# A nanobody against a bacterial DinB-like protein

A site that mixes charged and nonpolar groups poses a chemical problem: a binder must cover the greasy surface without stranding charges that were comfortable in water. The target here, a bacterial DinB-like domain-containing protein, presented such a mixture on its helices, strands and loops.

Target sequence: MTNPYLIPALEASPQTIERIVMAIDPSDWDRVTDEDRFSFREAVAHMADWEPIMRGRIELALREPGATITPLDEEARAVEMNYAESDPVEEAQKFSDERRITVDLVKSIEDFTVGVNHPQIGELTVGDLCMILVGHDSYHVEHFSQYLVDSRTDERG

Starting nanobody: EVQLVESGGGLVQAGGSLRLSCAASGSSIKHLLVGWYRQAPGKQRVVVASIFPDGTTKYSNSVKGRFTISRDNAKNTVYLQMNSLKPEDTAVYYCWLLRDGDRLYWGQGTQVTVSS

Computed backbone of the complex, before any changes:
């Protein structure tokens, strides 16, 4: 019972992110639009860093159904991996490379009903994890769109 | 700052109904996994219900068929309709949202007490 738009949605995000990176002036990369959100630079690095982490949860669900995942401290991870010093162009490419691996994995899945246990959320099936990926992409694209409006306003001449 | 404020709790007779609300601010819930958990006195927190960005809902077995989770993205609000309440549903109910991978936000909770 696979949603026919799952793969297209997952495949669309890397190109969308790359286009946004190219559209935003580098002087805006460190601007923070919301005190509880990353800057643009940090958010692109976050997406690249978390793709294999989130894919690893899908892999765990397939390998060891019912296993409990260990949540990561997202803020500590951001400091540890030095998102603030990253290059969004390089990170967007890394995200694209990692997403391709995830898409190949998802294409191979026969049983989307197996899952893992998230200690705070409860059971998450492979289908749920895939939809979390789609939602996570959309969340960040919405965030990045705030930079596109401001940037185009500044560039009108 | 992300804030979640639960409301609608109270004292109700067994068999009764109650509707909980959770108003979110500082973050849109539109693209997020959101839900409810509860914690009874002296017990561990347990999952109650969750709703995905596409509207897919999940329920614990203990509430399935009796509770309904819903969301109103325009009002940035999550709801929990609780029908056919039982004394074992007595707990503090917390809403939560999952943001940026594993960043979980939660409210202060609302007390639900079901008398026999």

Both the structures and the outcomes were computed, with a model's interface score standing in for measured binding. Numbering runs sequentially along each chain, without an antibody scheme.

At the start, the binder's CDR1 lay against target Y139 and I132, CDR2 met target D128 and M131, and CDR3 reached from target D36 to Q120. Each round made substitutions in the best design so far and was compared with it.

## The CDR3 loop

Round 1 combined D102→M + R103→N, and the result was inferior by the score. Binder D102 had formed a salt bridge with target R57 and a hydrogen bond to the target's L72 backbone, while binder R103 had paired with target E75. The variant could not be placed reliably on the target. Removing both charges was a plausible cause, but their separate effects could not be distinguished.

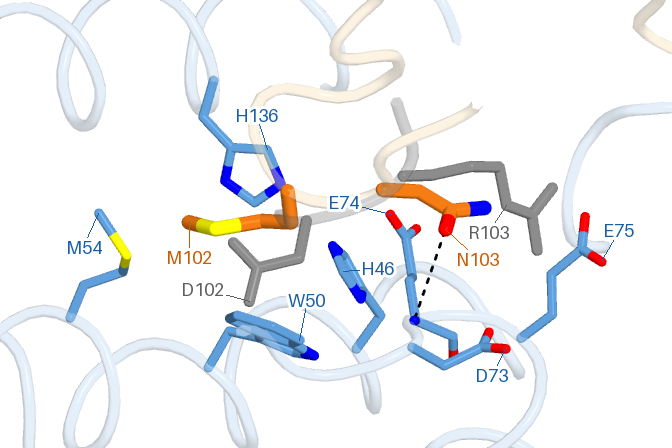
D102→M + R103→N near target W50, E74 and E75, with old side chains gray, new ones orange and target residues blue. Here and below, any dashes link polar atoms that lie close in one sampled model; the text goes by what most predictions agree on, which may be fewer bonds.

In round 2, R99→H left the score about level and was not kept. The arginine had touched target D36 and Y139, close to the like charge of target R37. Histidine retained only the packing and hydrogen bond with Y139, while neighboring binder D100 gained hydrogen bonds to target H46 and H136. Gains and losses may have cancelled.

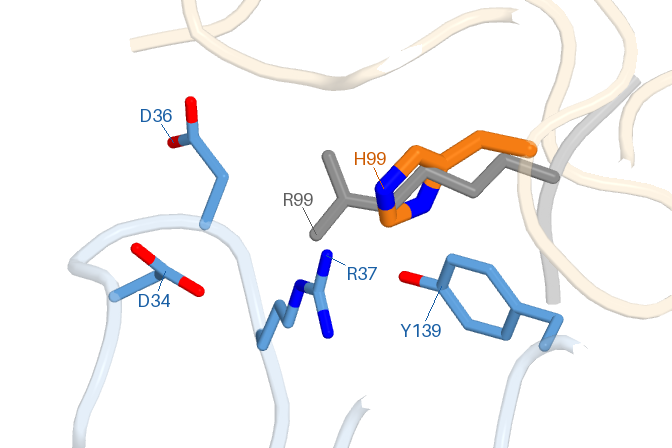
R99→H with target D34, D36, R37 and Y139.

Round 3 introduced G101→F, which proved far superior by the score and was carried forward. Glycine, lacking a side chain, had only grazed the target. Phenylalanine packed against target W50, M54, I132, L133 and H136, and its backbone hydrogen-bonded to target E74. The ring appeared to fill a vacant, largely hydrophobic pocket, where burying nonpolar surface would be favorable.

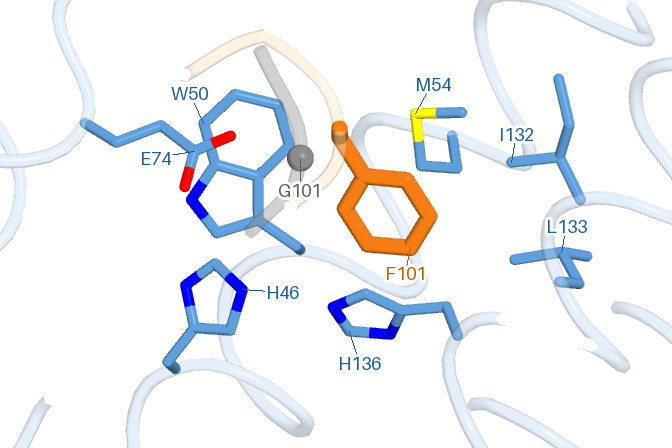
G101→F among target H46, W50, M54, I132, L133 and H136.

## CDR2 and the flanks of CDR3

K58→Y, the CDR2 substitution of round 4, was inferior by the score. The lysine had formed a salt bridge with target D128, whereas tyrosine rested against target G122 and E123. The new packing apparently did not repay the loss of a complementary charge.

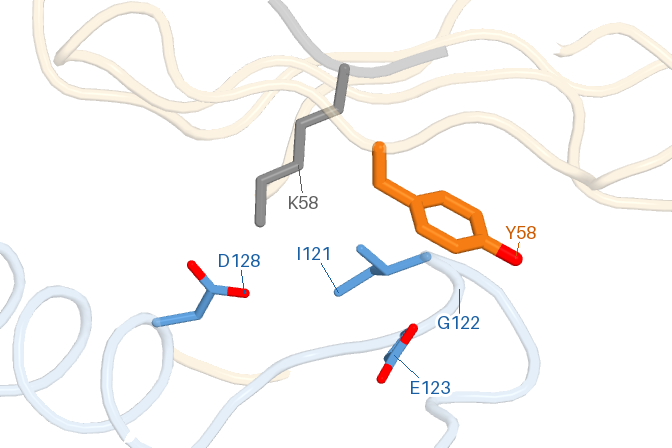
K58→Y with target I121, G122, E123 and D128.

Round 5 tested L98→W in CDR3 and gave an inferior score. Leucine had packed against target I121, and tryptophan extended that contact to target H118, L124 and I132. The contacts alone did not explain the decline, although the bulky ring may have fitted awkwardly. Touching more of the target was no guarantee of improvement.

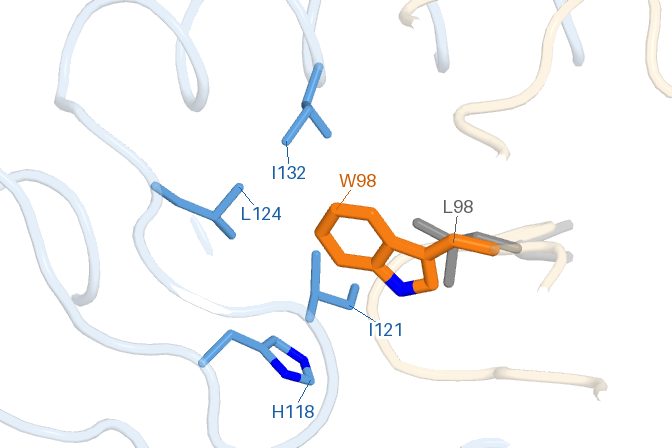
L98→W with target H118, I121, L124 and I132.

With K58→Y + L104→Q in round 6, the design was far inferior by the score. Binder K58 had paired with target D128 and binder L104 had lain against target Q120, but the variant had no dependable bound arrangement. Since K58→Y alone had cost less, the polar glutamine at 104 probably added to the damage, at least in this combination.

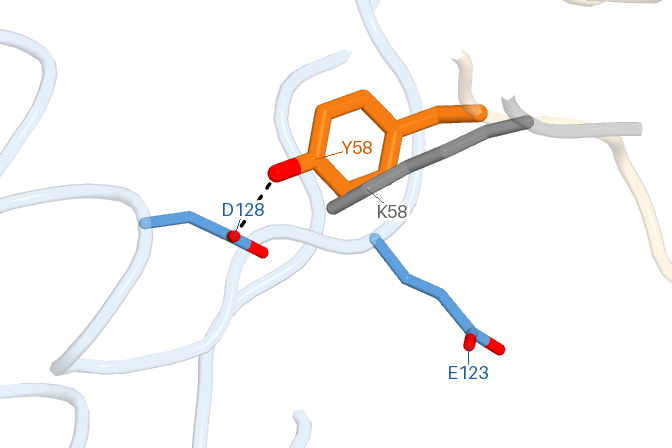
K58→Y with target E123 and D128.

Round 7 made the CDR2 substitution P53→G, and the score judged it far superior. It joined F101 in the best design so far. Neither proline nor glycine made steady contact with the target, so the effect was probably indirect. In CDR1, binder K30 gained a salt bridge with target E142, and binder H31 gained packing on target G135 and S138. Meanwhile, binder V2 and R99 lost some contacts with the target loop spanning D34 to R37. Replacing a rigid proline with flexible glycine may have let the binder's loops settle differently.

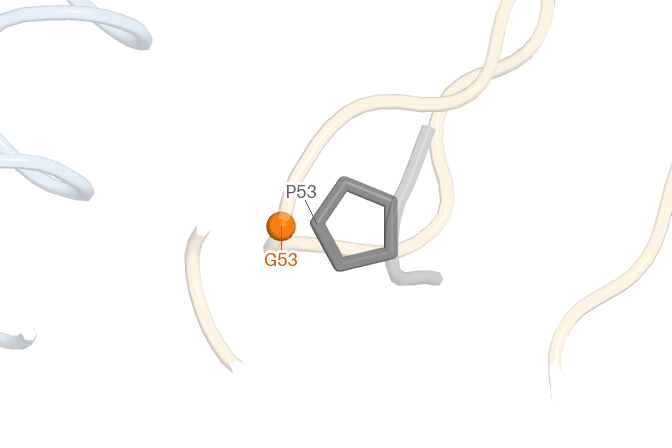
P53→G, with no target residue near enough to be drawn.

## CDR1 and the tip of CDR3

The score was essentially unchanged by L33→F in round 8, so leucine stayed. It had packed against target I132, and phenylalanine also reached target I121 and L124. This hydrophobic patch seemed to accept either residue without rewarding the larger one.

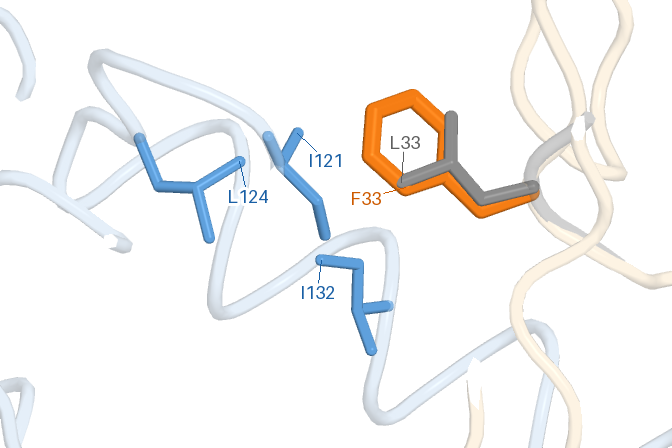
L33→F with target I121, L124 and I132.

Round 9 lengthened a CDR3 side chain with D102→E, producing a design far inferior by the score. Glutamate preserved the salt bridge with target R57 and the packing on target W50, P71 and E74. However, it lost aspartate's hydrogen bonds to target H118 and the L72 backbone, and binder R103 lost its backbone hydrogen bond to target E74. Charge alone was evidently insufficient: one extra methylene probably put the carboxylate out of register with its partners.

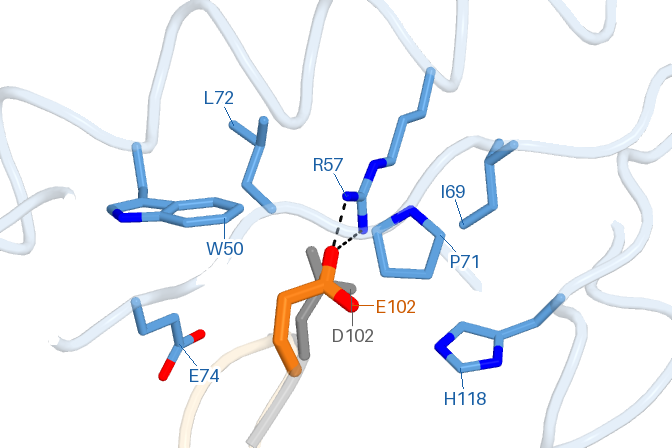
D102→E with target W50, R57, P71, L72, E74 and H118.

In round 10, H31→Y + L32→W scored on a par with the best design so far and was set aside. Binder Y31 still packed against target S138, Y139 and E142, but lacked histidine's hydrogen bond to E142 and its contact with target G135. Binder W32 added target H136 to leucine's contact with Y139. Together, the larger rings rearranged the contacts along this helix without a net benefit.

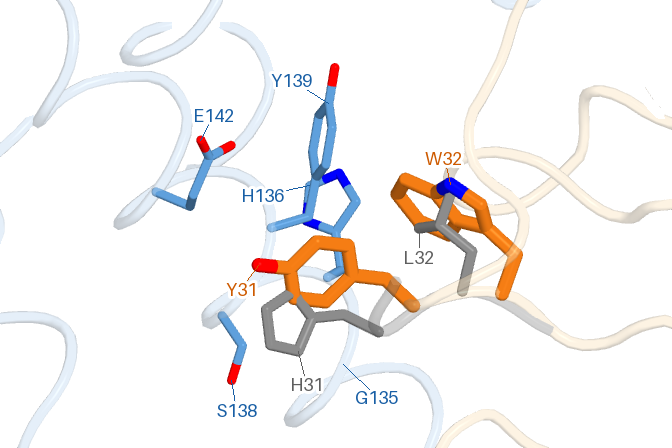
H31→Y + L32→W with target G135, H136, S138, Y139 and E142.

Round 11 reversed a charge through D102→R, and the outcome was far inferior by the score. No trustworthy binding position emerged. Arginine would bring a long, positive side chain to where aspartate had paired with target R57, so repulsion and poor fit were both plausible causes.

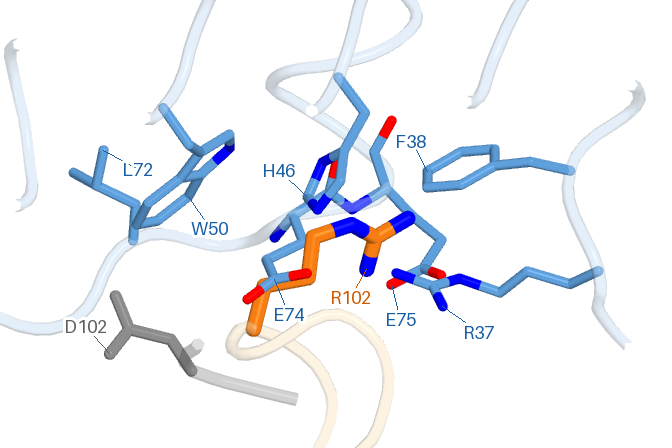
D102→R laid onto the earlier design's pose, near target R37, W50, L72, E74 and E75.

## The edges and center of the interface

Round 12 paired S28→T + L104→I, which was superior by the score, and both substitutions were retained. In CDR1, serine had only brushed target Y139, while threonine, with its extra methyl group, packed against it. In CDR3, isoleucine kept leucine's contact with target Q120 but not with I121, and binder L98 shifted from target I121 to I132. These adjustments may have improved the fit, but neither substitution could be credited alone.

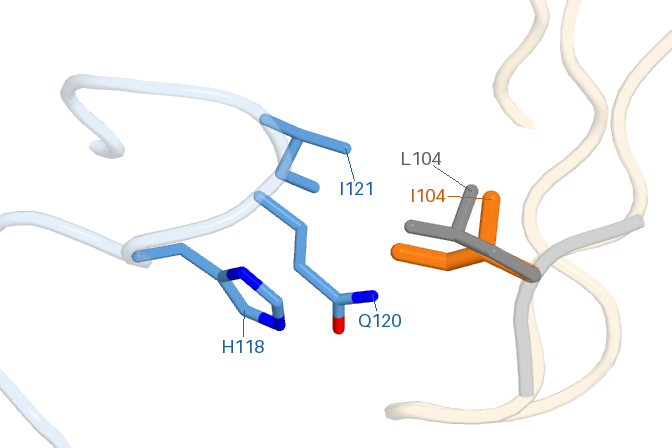
L104→I with target H118, Q120 and I121.

L98→D followed in round 13 and was far inferior by the score. Leucine had packed against target I132, whereas aspartate scarcely reached target I121. Binder F101 also lost its packing on target H46. A carboxylate is costly to remove from water and would find no compensating partner among isoleucines. Taken with round 5, this suggested that position 98 needed both nonpolar character and moderate size.

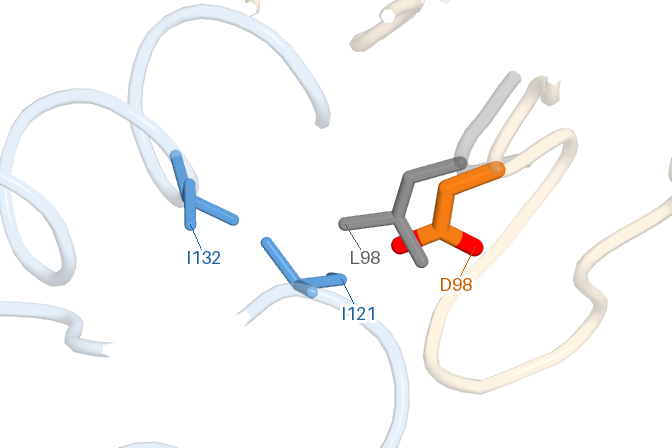
L98→D with target I121 and I132.

For round 14, the substitution was F101→Q, and the score rated it inferior. Glutamine still touched target W50 and M54 and made a hydrogen bond to target H136, but gave up phenylalanine's packing on target H46, I132 and L133. Binder D100 also lost its hydrogen bonds to target H46 and H136. A polar amide seemed to fill the pocket less well than an aromatic ring.

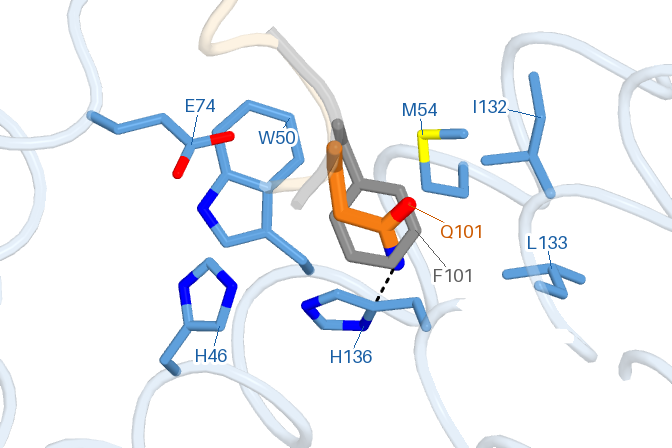
F101→Q among target H46, W50, M54, I132, L133 and H136.

Round 15 tried D102→W, with a far inferior score as the result. The model found no convincing complex. Tryptophan could not reproduce aspartate's salt bridge with target R57, and its bulk probably disrupted the nearby hydrogen bonds. As with the other replacements here, the site appeared to need a short acidic side chain.

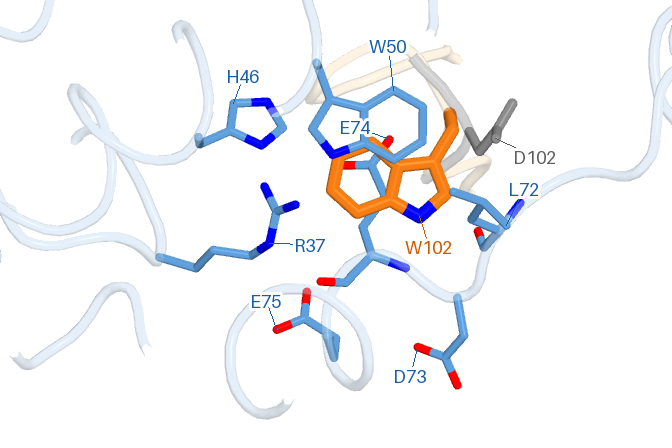
D102→W laid onto the earlier design's pose, near target H46, W50, L72 and E74.

## What this target wants from a binder

The best design overall came from round 12 and carried S28→T + P53→G + G101→F + L104→I. It was far superior to the start by the score, and its interface was predicted with confidence.

Final nanobody: EVQLVESGGGLVQAGGSLRLSCAASGSTIKHLLVGWYRQAPGKQRVVVASIFGDGTTKYSNSVKGRFTISRDNAKNTVYLQMNSLKPEDTAVYYCWLLRDFDRIYWGQGTQVTVSS

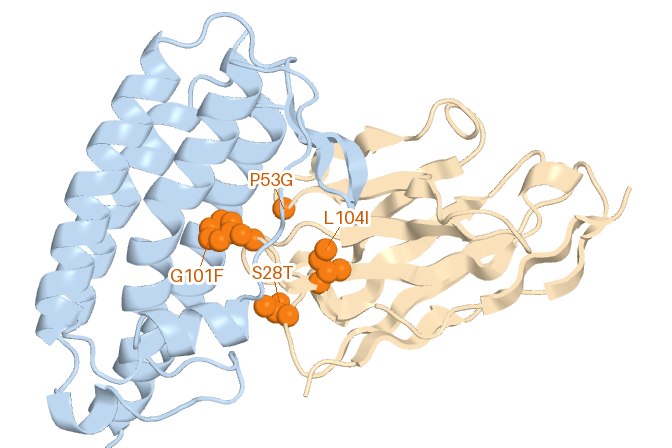
The whole final complex, with the target pale blue, the binder pale orange and side chains that differ from the start as orange spheres.

The predictions favor a CDR3 that places two different chemistries side by side. Binder position 101 calls for a hydrophobic ring in the pocket lined by target W50, M54, I132 and L133. Position 102 calls specifically for aspartate, to meet target R57, H118 and the L72 backbone. In the final model, binder D100 and R103 support this pair through the target's histidines and E75.

Around that center, the predictions favor a medium-sized aliphatic residue at binder position 98, lysine at 58 opposite target D128, and glycine at 53, which seems to help CDR1 reach target E142. Threonine at 28 and isoleucine at 104 are supported as a pair.

The changes to avoid are lengthening or recharging binder residue 102, leaving the pocket at 101 empty or polar, placing an acid or a bulky ring at 98, and giving up the salt bridge at 58. Glutamine at 104 is also suspect, and the larger aromatics tried at 31 to 33 offer no predicted gain in binding.